User: The target is a putative restriction endonuclease domain-containing protein.

Target sequence: MTSLPDWMRPPRAEGWFAEDLDRLPEAPRHTELIDGALVFMMSPQRWWHGHLVTMLTVALMGQCPEGFKVGREMTVKLDSRNRPEPDLLVTDAPIDRDRTWLAAEEVTLAVEVVSPESAHRDRTVKLRKYAEAGIPHYWRIEDEDGHPVVHVYELDGPTRSYVPVGIFRGTLRRPVPFEIDLDLEQLVAGL

Starting minibinder: MDDEDDPNVIRLIEGSGTLDGEELNLKFVIKRDDSGRIELLVRDEDRPILLIIYLDDPDAAVEMAYEILEQLDGYEAEDEDLDRRR

In silico complex, binder last:
Amino acid sequence: MTSLPDWMRPPRAEGWFAEDLDRLPEAPRHTELIDGALVFMMSPQRWWHGHLVTMLTVALMGQCPEGFKVGREMTVKLDSRNRPEPDLLVTDAPIDRDRTWLAAEEVTLAVEVVSPESAHRDRTVKLRKYAEAGIPHYWRIEDEDGHPVVHVYELDGPTRSYVPVGIFRGTLRRPVPFEIDLDLEQLVAGL
Amino acid sequence: MDDEDDPNVIRLIEGSGTLDGEELNLKFVIKRDDSGRIELLVRDEDRPILLIIYLDDPDAAVEMAYEILEQLDGYEAEDEDLDRRR
């Protein structure tokens, strides 16, 4: 009879803290912490999602200048109650190879690839949390019948909130965080 | 808004029991969004939401709720089916 895994046990009255993720070896991969709740996706990732993230990673690595790095599978500690794992991130901070998470201050761009049926809470909450943490750039990528649609946001520093820059289909060209020129259809070619 | 009033809520399971000598009162809120994706929220009565689990199948969410409850000594549960799409 299998005992209750640590991630299924109520931790304390206040819920979970960001540091708790470092002590949950039995938790499913890609577990996130949002407002003190552990968040899991029990269904496997769709091929479209994984393929798009892979192709976007390669494209951004090919375009980024010296000093920028593109990362995957890294949680970002936003505050004591929030430690999400964006699908992809860009950093210009020095990163030691043994790092297992990044501070919000080290992240230049966070990217979330959501499904066409994704929960509205995750869209709204993450958009607010990344901005409040001071992350300068945020992309939310939606699946519109197999075509990537990129919602681009930039931080308004004084208000710590995101301002919509645009919604991009087909081509995404931006001068920030570095010169970016993406053929969005090429990212999903052959799908 | 109360969970019973949320149109996306399809199942409420409330259970109590003992874990490590402590009495726990857990509430499981199962929601279906417009796309059919299932969200299982787990909370203690007096605490913030502890777990949010995304699944494809409402029966799997119910099963998981009971798997958690079955880890409690002497658990009791109330189970309310609110699904209008059945």
């Amino acid at each position: 009879m299998t005992s209750l895994p640590d991630w299924m046990r109520p931790p304390r009255a206040e819920g979970w803290f960001a540091e708790d993720l470092d002590r949950l070896p039995e938790a499913p991969r890609h577990t996130e912490l949002i407002d003190g709740a552990l968040v899991f996706m029990m269904s496997p990732q769709r091929w479209w999602h994984g393929h798009l993230v892979t192709m976007l990673t390669v494209a951004l690595m090919g375009q980024c200048p010296e000093g920028f790095k593109v990362g995957r599978e890294m949680t970002v500690k936003l505050d004591s109650r929030n430690r999400p794992e964006p699908d992809l991130l860009v950093t210009d901070a020095p990163i030691d190879r043994d790092r297992t998470w990044l501070a919000a201050e080290e992240v230049t761009l966070a990217v979330e690839v959501v499904s066409p049926e994704s929960a509205h809470r995750d869209r709204t909450v993450k958009l607010r949390k990344y901005a409040e943490a001071g992350i300068p750039h945020y992309w939310r990528i939606e699946d519109e019948d197999g075509h990537p649609v990129v919602h681009v946001y930039e931080l308004d520093g004084p208000t710590r909130s995101y301002v919509p820059v645009g919604i991009f289909r087909g081509t995404l060209r931006r001068p920030v965080p570095f010169e970016i020129d993406l053929d969005l259809e090429q990212l999903v070619a052959g799908l | 808004m109360d969970d019973e009033d949320d149109p996306n809520v399809i199942r409420l399971i409330e259970g109590s029991g003992t874990l490590d000598g402590e009495e726990l009162n857990l509430k499981f809120v199962i929601k279906r969004d417009d796309s059919g994706r299932i969200e299982l929220l787990v909370r203690d009565e007096d605490r913030p939401i502890l777990l949010i689990i995304y699944l494809d199948d409402p029966d799997a969410a119910v099963e998981m709720a009971y798997e958690i409850l079955e880890q409690l000594d002497g658990y009791e549960a109330e189970d309310e089916d609110l699904d209008r799409r059945r």

All structures and binding outcomes here are computed predictions, not measurements.

What do the binder substitutions L19M, I49Y and I52Q do?

Advisor: The model rates this candidate less likely to bind. Originally, binder I49 touches target A37, I52 covers target A37 and V39, and L19 makes little contact. Polar glutamine may suit that patch poorly, but no reliable pose emerges to check. The start remains the working design.

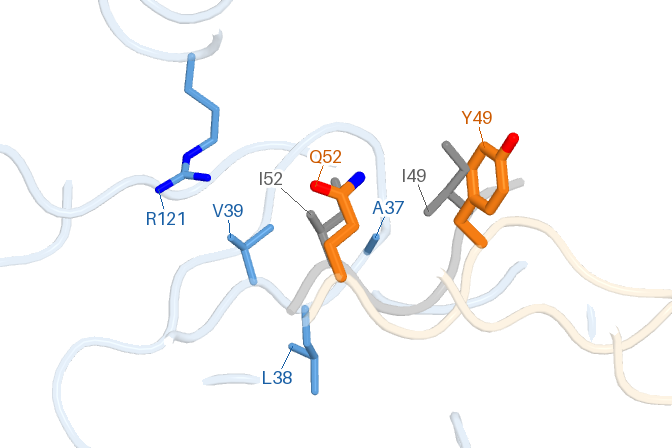
I52Q and I49Y near target A37 and V39, with old side chains gray, new ones orange and target residues blue. Only one of the repeated predictions is pictured each time, with dashes for its possible hydrogen bonds; the text counts only contacts that most of the models share.

User: What about E39W, R47I and Q71F?

Advisor: Predicted binding becomes far less likely. Binder E39 forms a salt bridge with target R121, which tryptophan cannot keep. Binder R47 rests against target R12 and A13, and Q71 against target L4. The candidate's placement is uncertain, so its contacts are unknown.

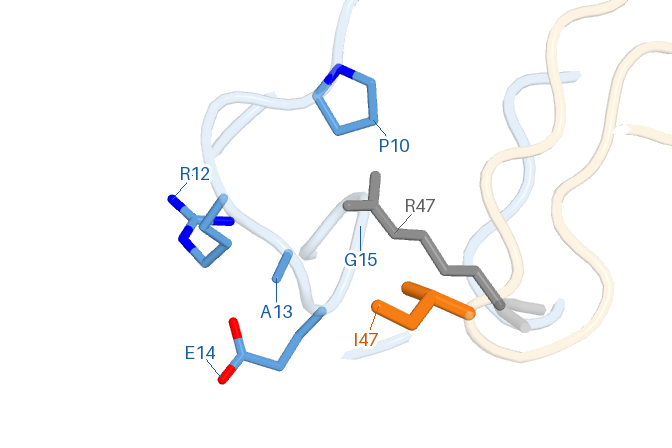
R47I beside target R12, A13 and E14.

User: And L24K, L51H and M64R?

Advisor: This candidate is far less likely to bind, by the model. Beforehand, binder L24 touches target P10, L51 meets target L38 and F40, and M64 grazes target M42. Polar replacements plausibly clash with this greasy surface, though no dependable pose shows how.

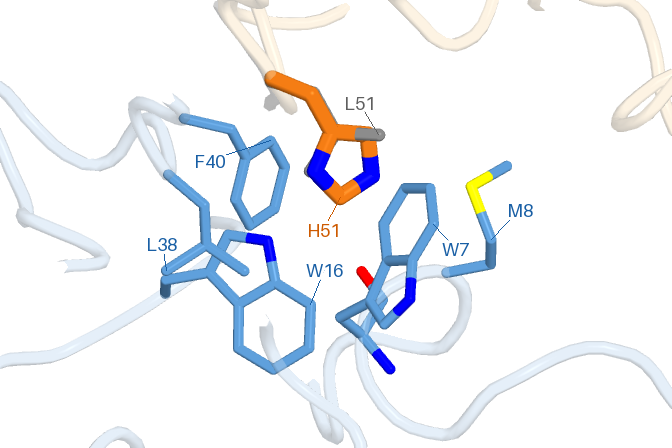
L51H near target M8, L38 and F40.

User: How do L50W and M64Y fare?

Advisor: They make binding more likely in the model, and both enter the working design. Binder W50 keeps leucine's contact with target P10 and backbone hydrogen bonds to W16 and L38, while adding target R9. Binder Y64 settles against target M8 and M42. The larger rings may cover this surface better, outweighing contacts lost at binder L24, S35 and R47.

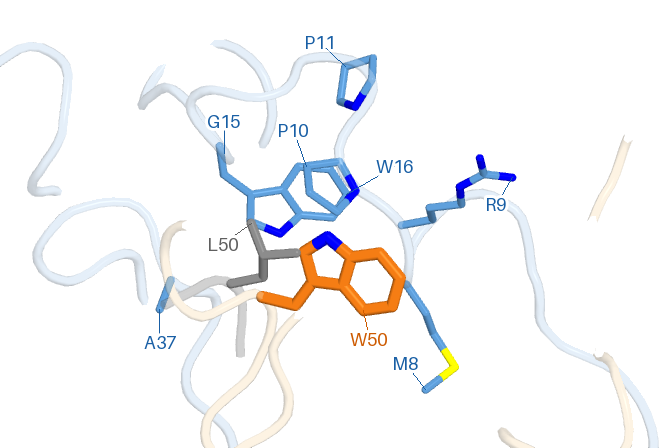
L50W beside target R9, P10 and W16.

User: What follows from R47Y, P48H and Y54W?

Advisor: Binding is predicted to be less likely. Binder positions 47 and 48 make little contact before or after. Binder W54 retains tyrosine's contacts with target V39 and M41 and adds D122. Binder K31 approaches the likewise positive target R121, a possible cost, but the cause is unclear.

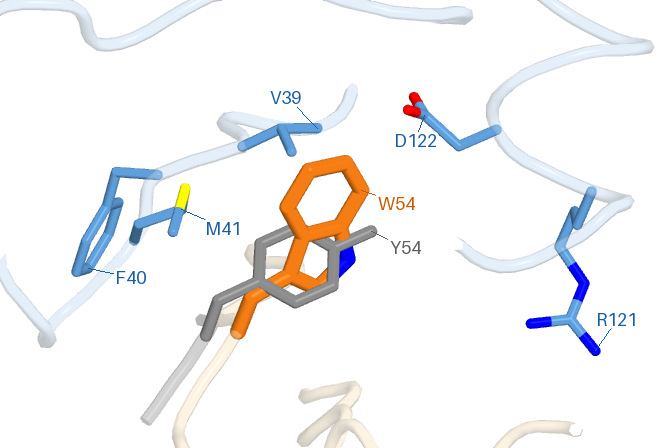
Y54W near target V39, M41 and D122.

User: What about W50F and Y64L?

Advisor: The model finds this pair far less likely to bind. Binder F50 keeps target P10 but loses R9, while L64 trades target M8 and M42 for L4. Binder I49 also leaves target A37. The smaller side chains seem to span too little surface.

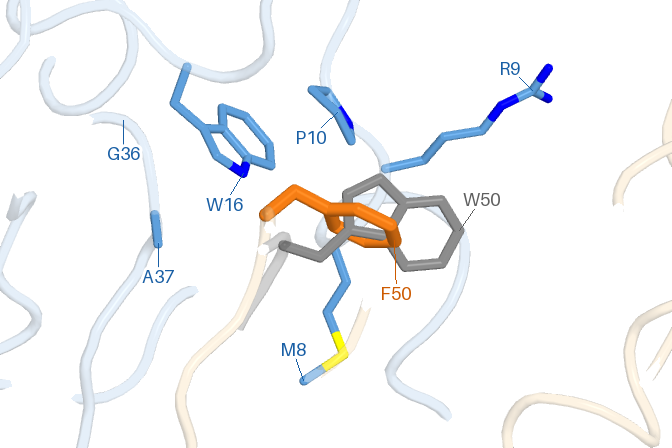
W50F near target R9, P10 and W16.

User: And L24Y, S35Q and Y64H?

Advisor: Modelled binding is much less likely. Binder Y24 gains a hydrogen bond to target R9, and position 35 still has no lasting contact. Binder H64 loses tyrosine's hold on target M8 and M42, suggesting that a smaller, more polar ring suits those methionines poorly.

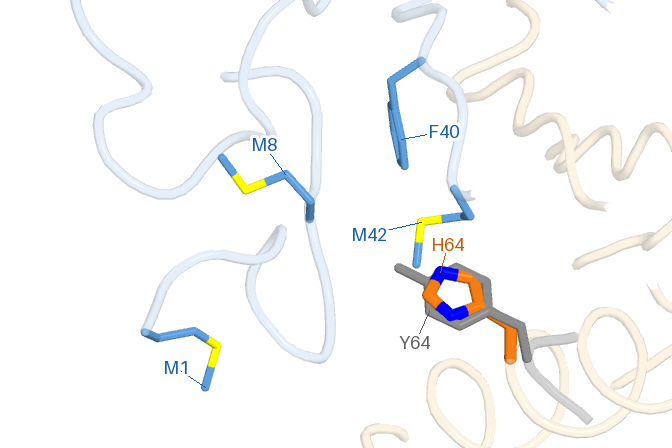
Y64H near target M8 and M42.

User: What do L19E, L51I and L55R do?

Advisor: They leave the candidate far less likely to bind, by the model. Binder L19 lies against target R9; E19 makes a backbone hydrogen bond there but sits near negative target D6. Binder I51 adds target F40, and R55 still touches target M42. Repulsion may contribute, as may binder Y64 and Q71 losing target M8 and L4, respectively.

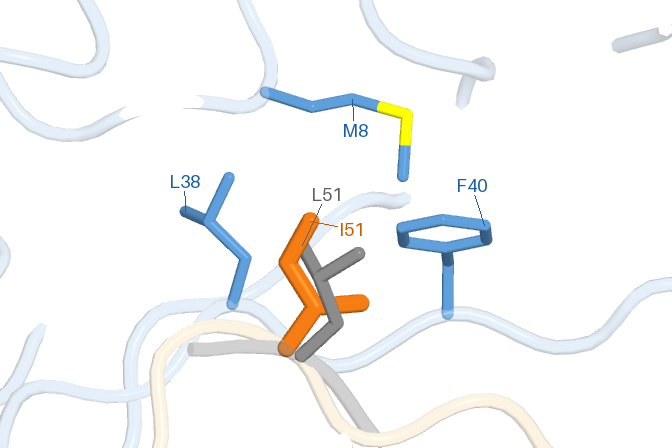
L51I beside target M8, L38 and F40.

User: How about D20Q, L55A and E67I?

Advisor: Binding comes out less likely in the prediction. Neutral Q20 gives up the binder's salt bridge to target R9, a plausible cost. Binder A55 still reaches target M42, while position 67 loses only a faint contact with target M1.

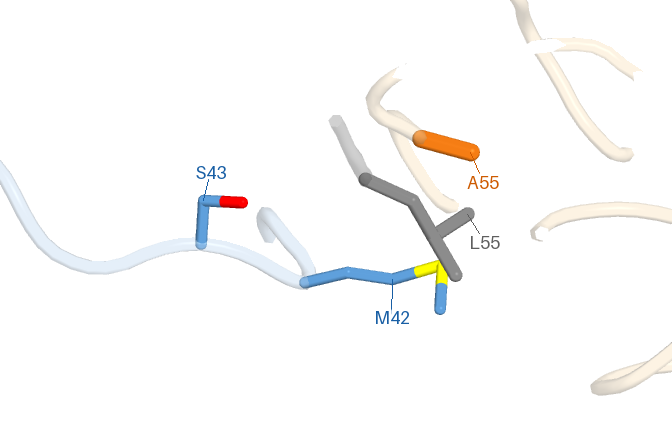
L55A beside target M42 and S43.

User: And R47T, I52H and D73E?

Advisor: This candidate is more likely to bind, by the model, and becomes the working design. Binder H52 keeps the backbone hydrogen bonds to target L38 and F40 but sheds isoleucine's packing against A37 and V39. Binder position 47 still skims target A13, and 73 stays uninvolved. Binder R37 gains target P116, yet the contacts do not clearly explain the improvement.

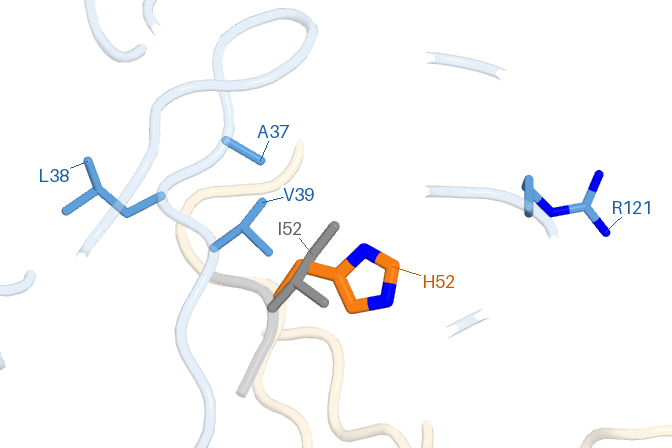
I52H near target A37, L38 and V39.

User: What happens with E22L and P48D?

Advisor: The prediction is that binding becomes far less likely. Binder L22 loses glutamate's salt bridge to target R9. Binder D48 swaps proline's contact with target E14 for a bridge to target R81, and may loosen the loop. That bridge and one from binder D20 to target R9 apparently fail to compensate.

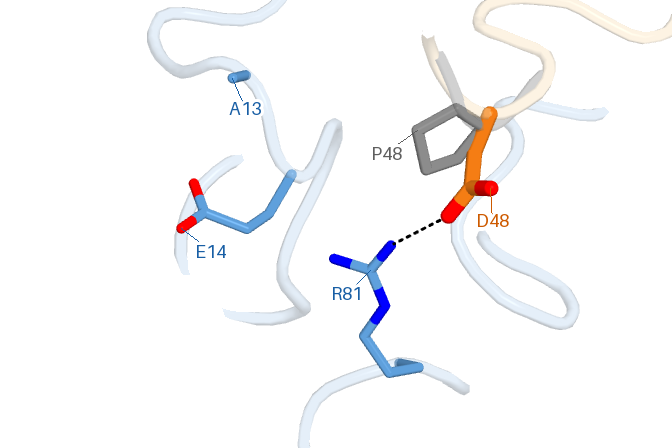
P48D near target E14 and R81.

User: What about Y54D, L55E and Q71A?

Advisor: The model judges binding less likely. Binder D54 gains target E117 and a salt bridge to R121, but loses V39. Binder E55 stays on target M42, and A71 keeps target P5 without L4. Reduced hydrophobic coverage may outweigh the new charge pair.

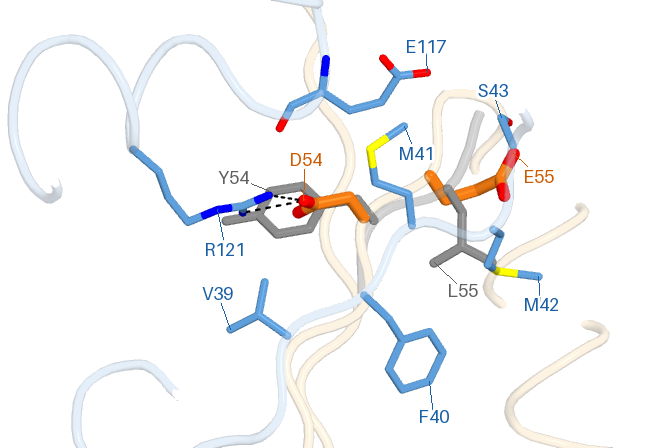
Y54D and L55E near target V39, M42 and R121.

User: And R37E, I49P and W50L?

Advisor: These make predicted binding far less likely. Binder E37 loses arginine's hydrogen bond to the target P116 backbone and faces negative E117. Binder P49 only brushes target A37, where isoleucine packs, and L50 loses target R9 and the bond to W16. Any of these could matter.

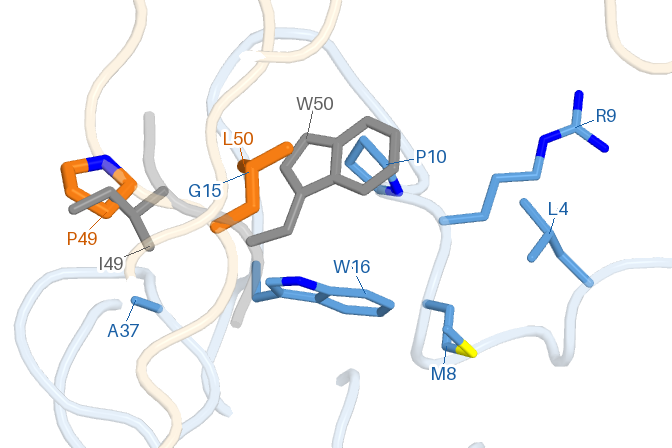
W50L and I49P near target R9, P10 and A37.

User: How do L51V and L55A fare?

Advisor: The candidate is about as likely to bind, by the model, and the working design stays. Binder V51 keeps target M8 and L38 and adds F40, while A55 keeps target M42. Smaller nonpolar side chains seem tolerated here.

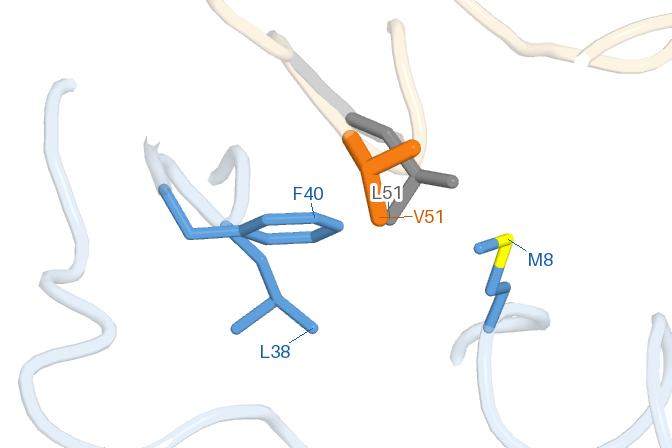
L51V beside target M8, L38 and F40.

User: What about W50L, H52T and Y54F?

Advisor: Computed binding is far less likely. All three binder positions normally pair their backbones with the target strand from L38 to M42. No trustworthy pose results, though losing tryptophan's broad contact with target R9 and P10 would fit the earlier position 50 results.

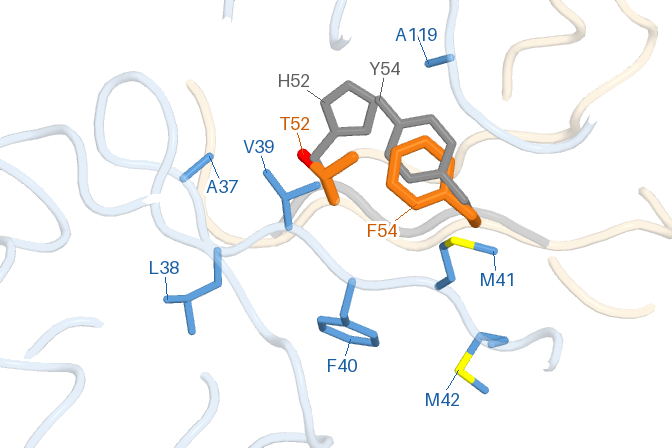
Y54F and H52T, laid onto the working design's pose, near target V39 and M41.

User: And D44E, Y54F and E67K?

Advisor: The model makes binding more likely, and all three join the working design. Binder F54 keeps tyrosine's backbone bonds and packing against target V39 and M41, adding E117 and R121. Binder E44 now grazes target R9, while position 67 still lacks a stable contact. Dropping the hydroxyl may seat the ring better, but its effect is not isolated.

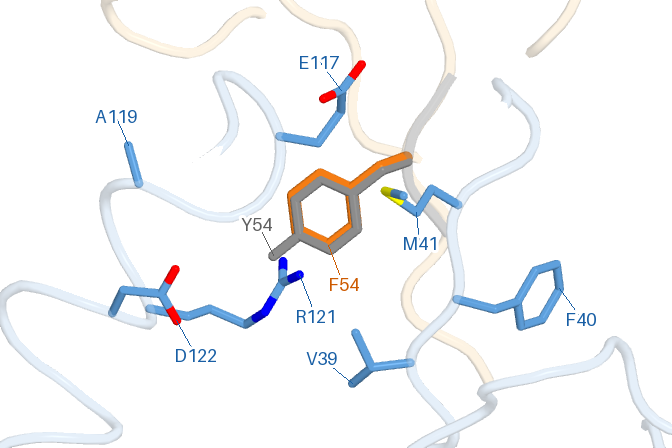
Y54F among target V39, M41, E117 and R121.

User: What do H52M and E70W do?

Advisor: They make the candidate less likely to bind in the model, so neither is kept. Binder M52 retains the backbone bonds and adds target V39, while position 70 has no persistent contact either way. The contacts leave the decline unexplained.

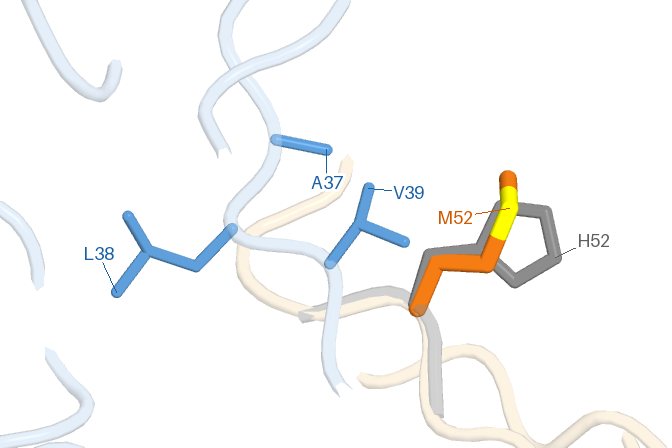
H52M beside target A37, L38 and V39.

User: Which design is best overall?

Advisor: The working design carrying D44E, R47T, L50W, I52H, Y54F, M64Y, E67K and D73E is predicted to be far more likely to bind than the start, with a confidently modelled interface.

Its sequence: MDDEDDPNVIRLIEGSGTLDGEELNLKFVIKRDDSGRIELLVREEDTPIWLHIFLDDPDAAVEYAYKILEQLEGYEAEDEDLDRRR

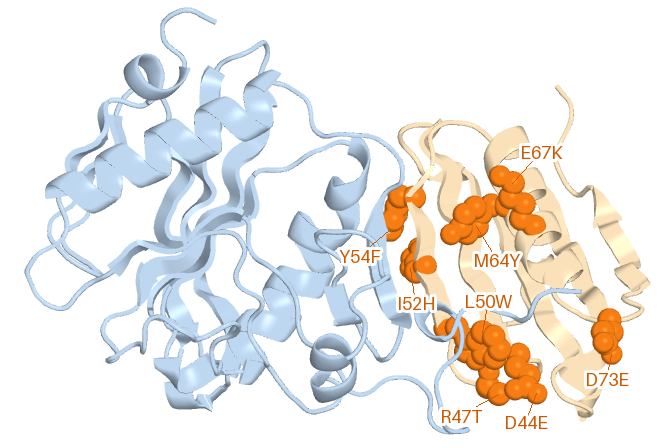
The final complex, with the target pale blue, the binder pale orange and substituted side chains as orange spheres.

User: What does this target want from a binder?

Advisor: The predictions favor a binder strand whose positions 50, 52 and 54 form backbone hydrogen bonds with target L38, F40 and M42. They prefer tryptophan at 50 against target R9 and P10, phenylalanine at 54 against target V39 and M41, and a helix tyrosine at 64 across target M8 and M42. Histidine suits 52 without evident packing. Each arrives alongside other substitutions, so individual credit is inferred.

Nonpolar side chains at binder 49, 51, 53 and 55 complete the core, with smaller ones tolerated at 51 and 55. At the edges, the predictions appear to favor binder R37 near target E117 and acidic residues near target R9. They disfavor candidates that shrink binder W50 or Y64, put charges at 54 or 55, or bring acids close to target D6 or E117.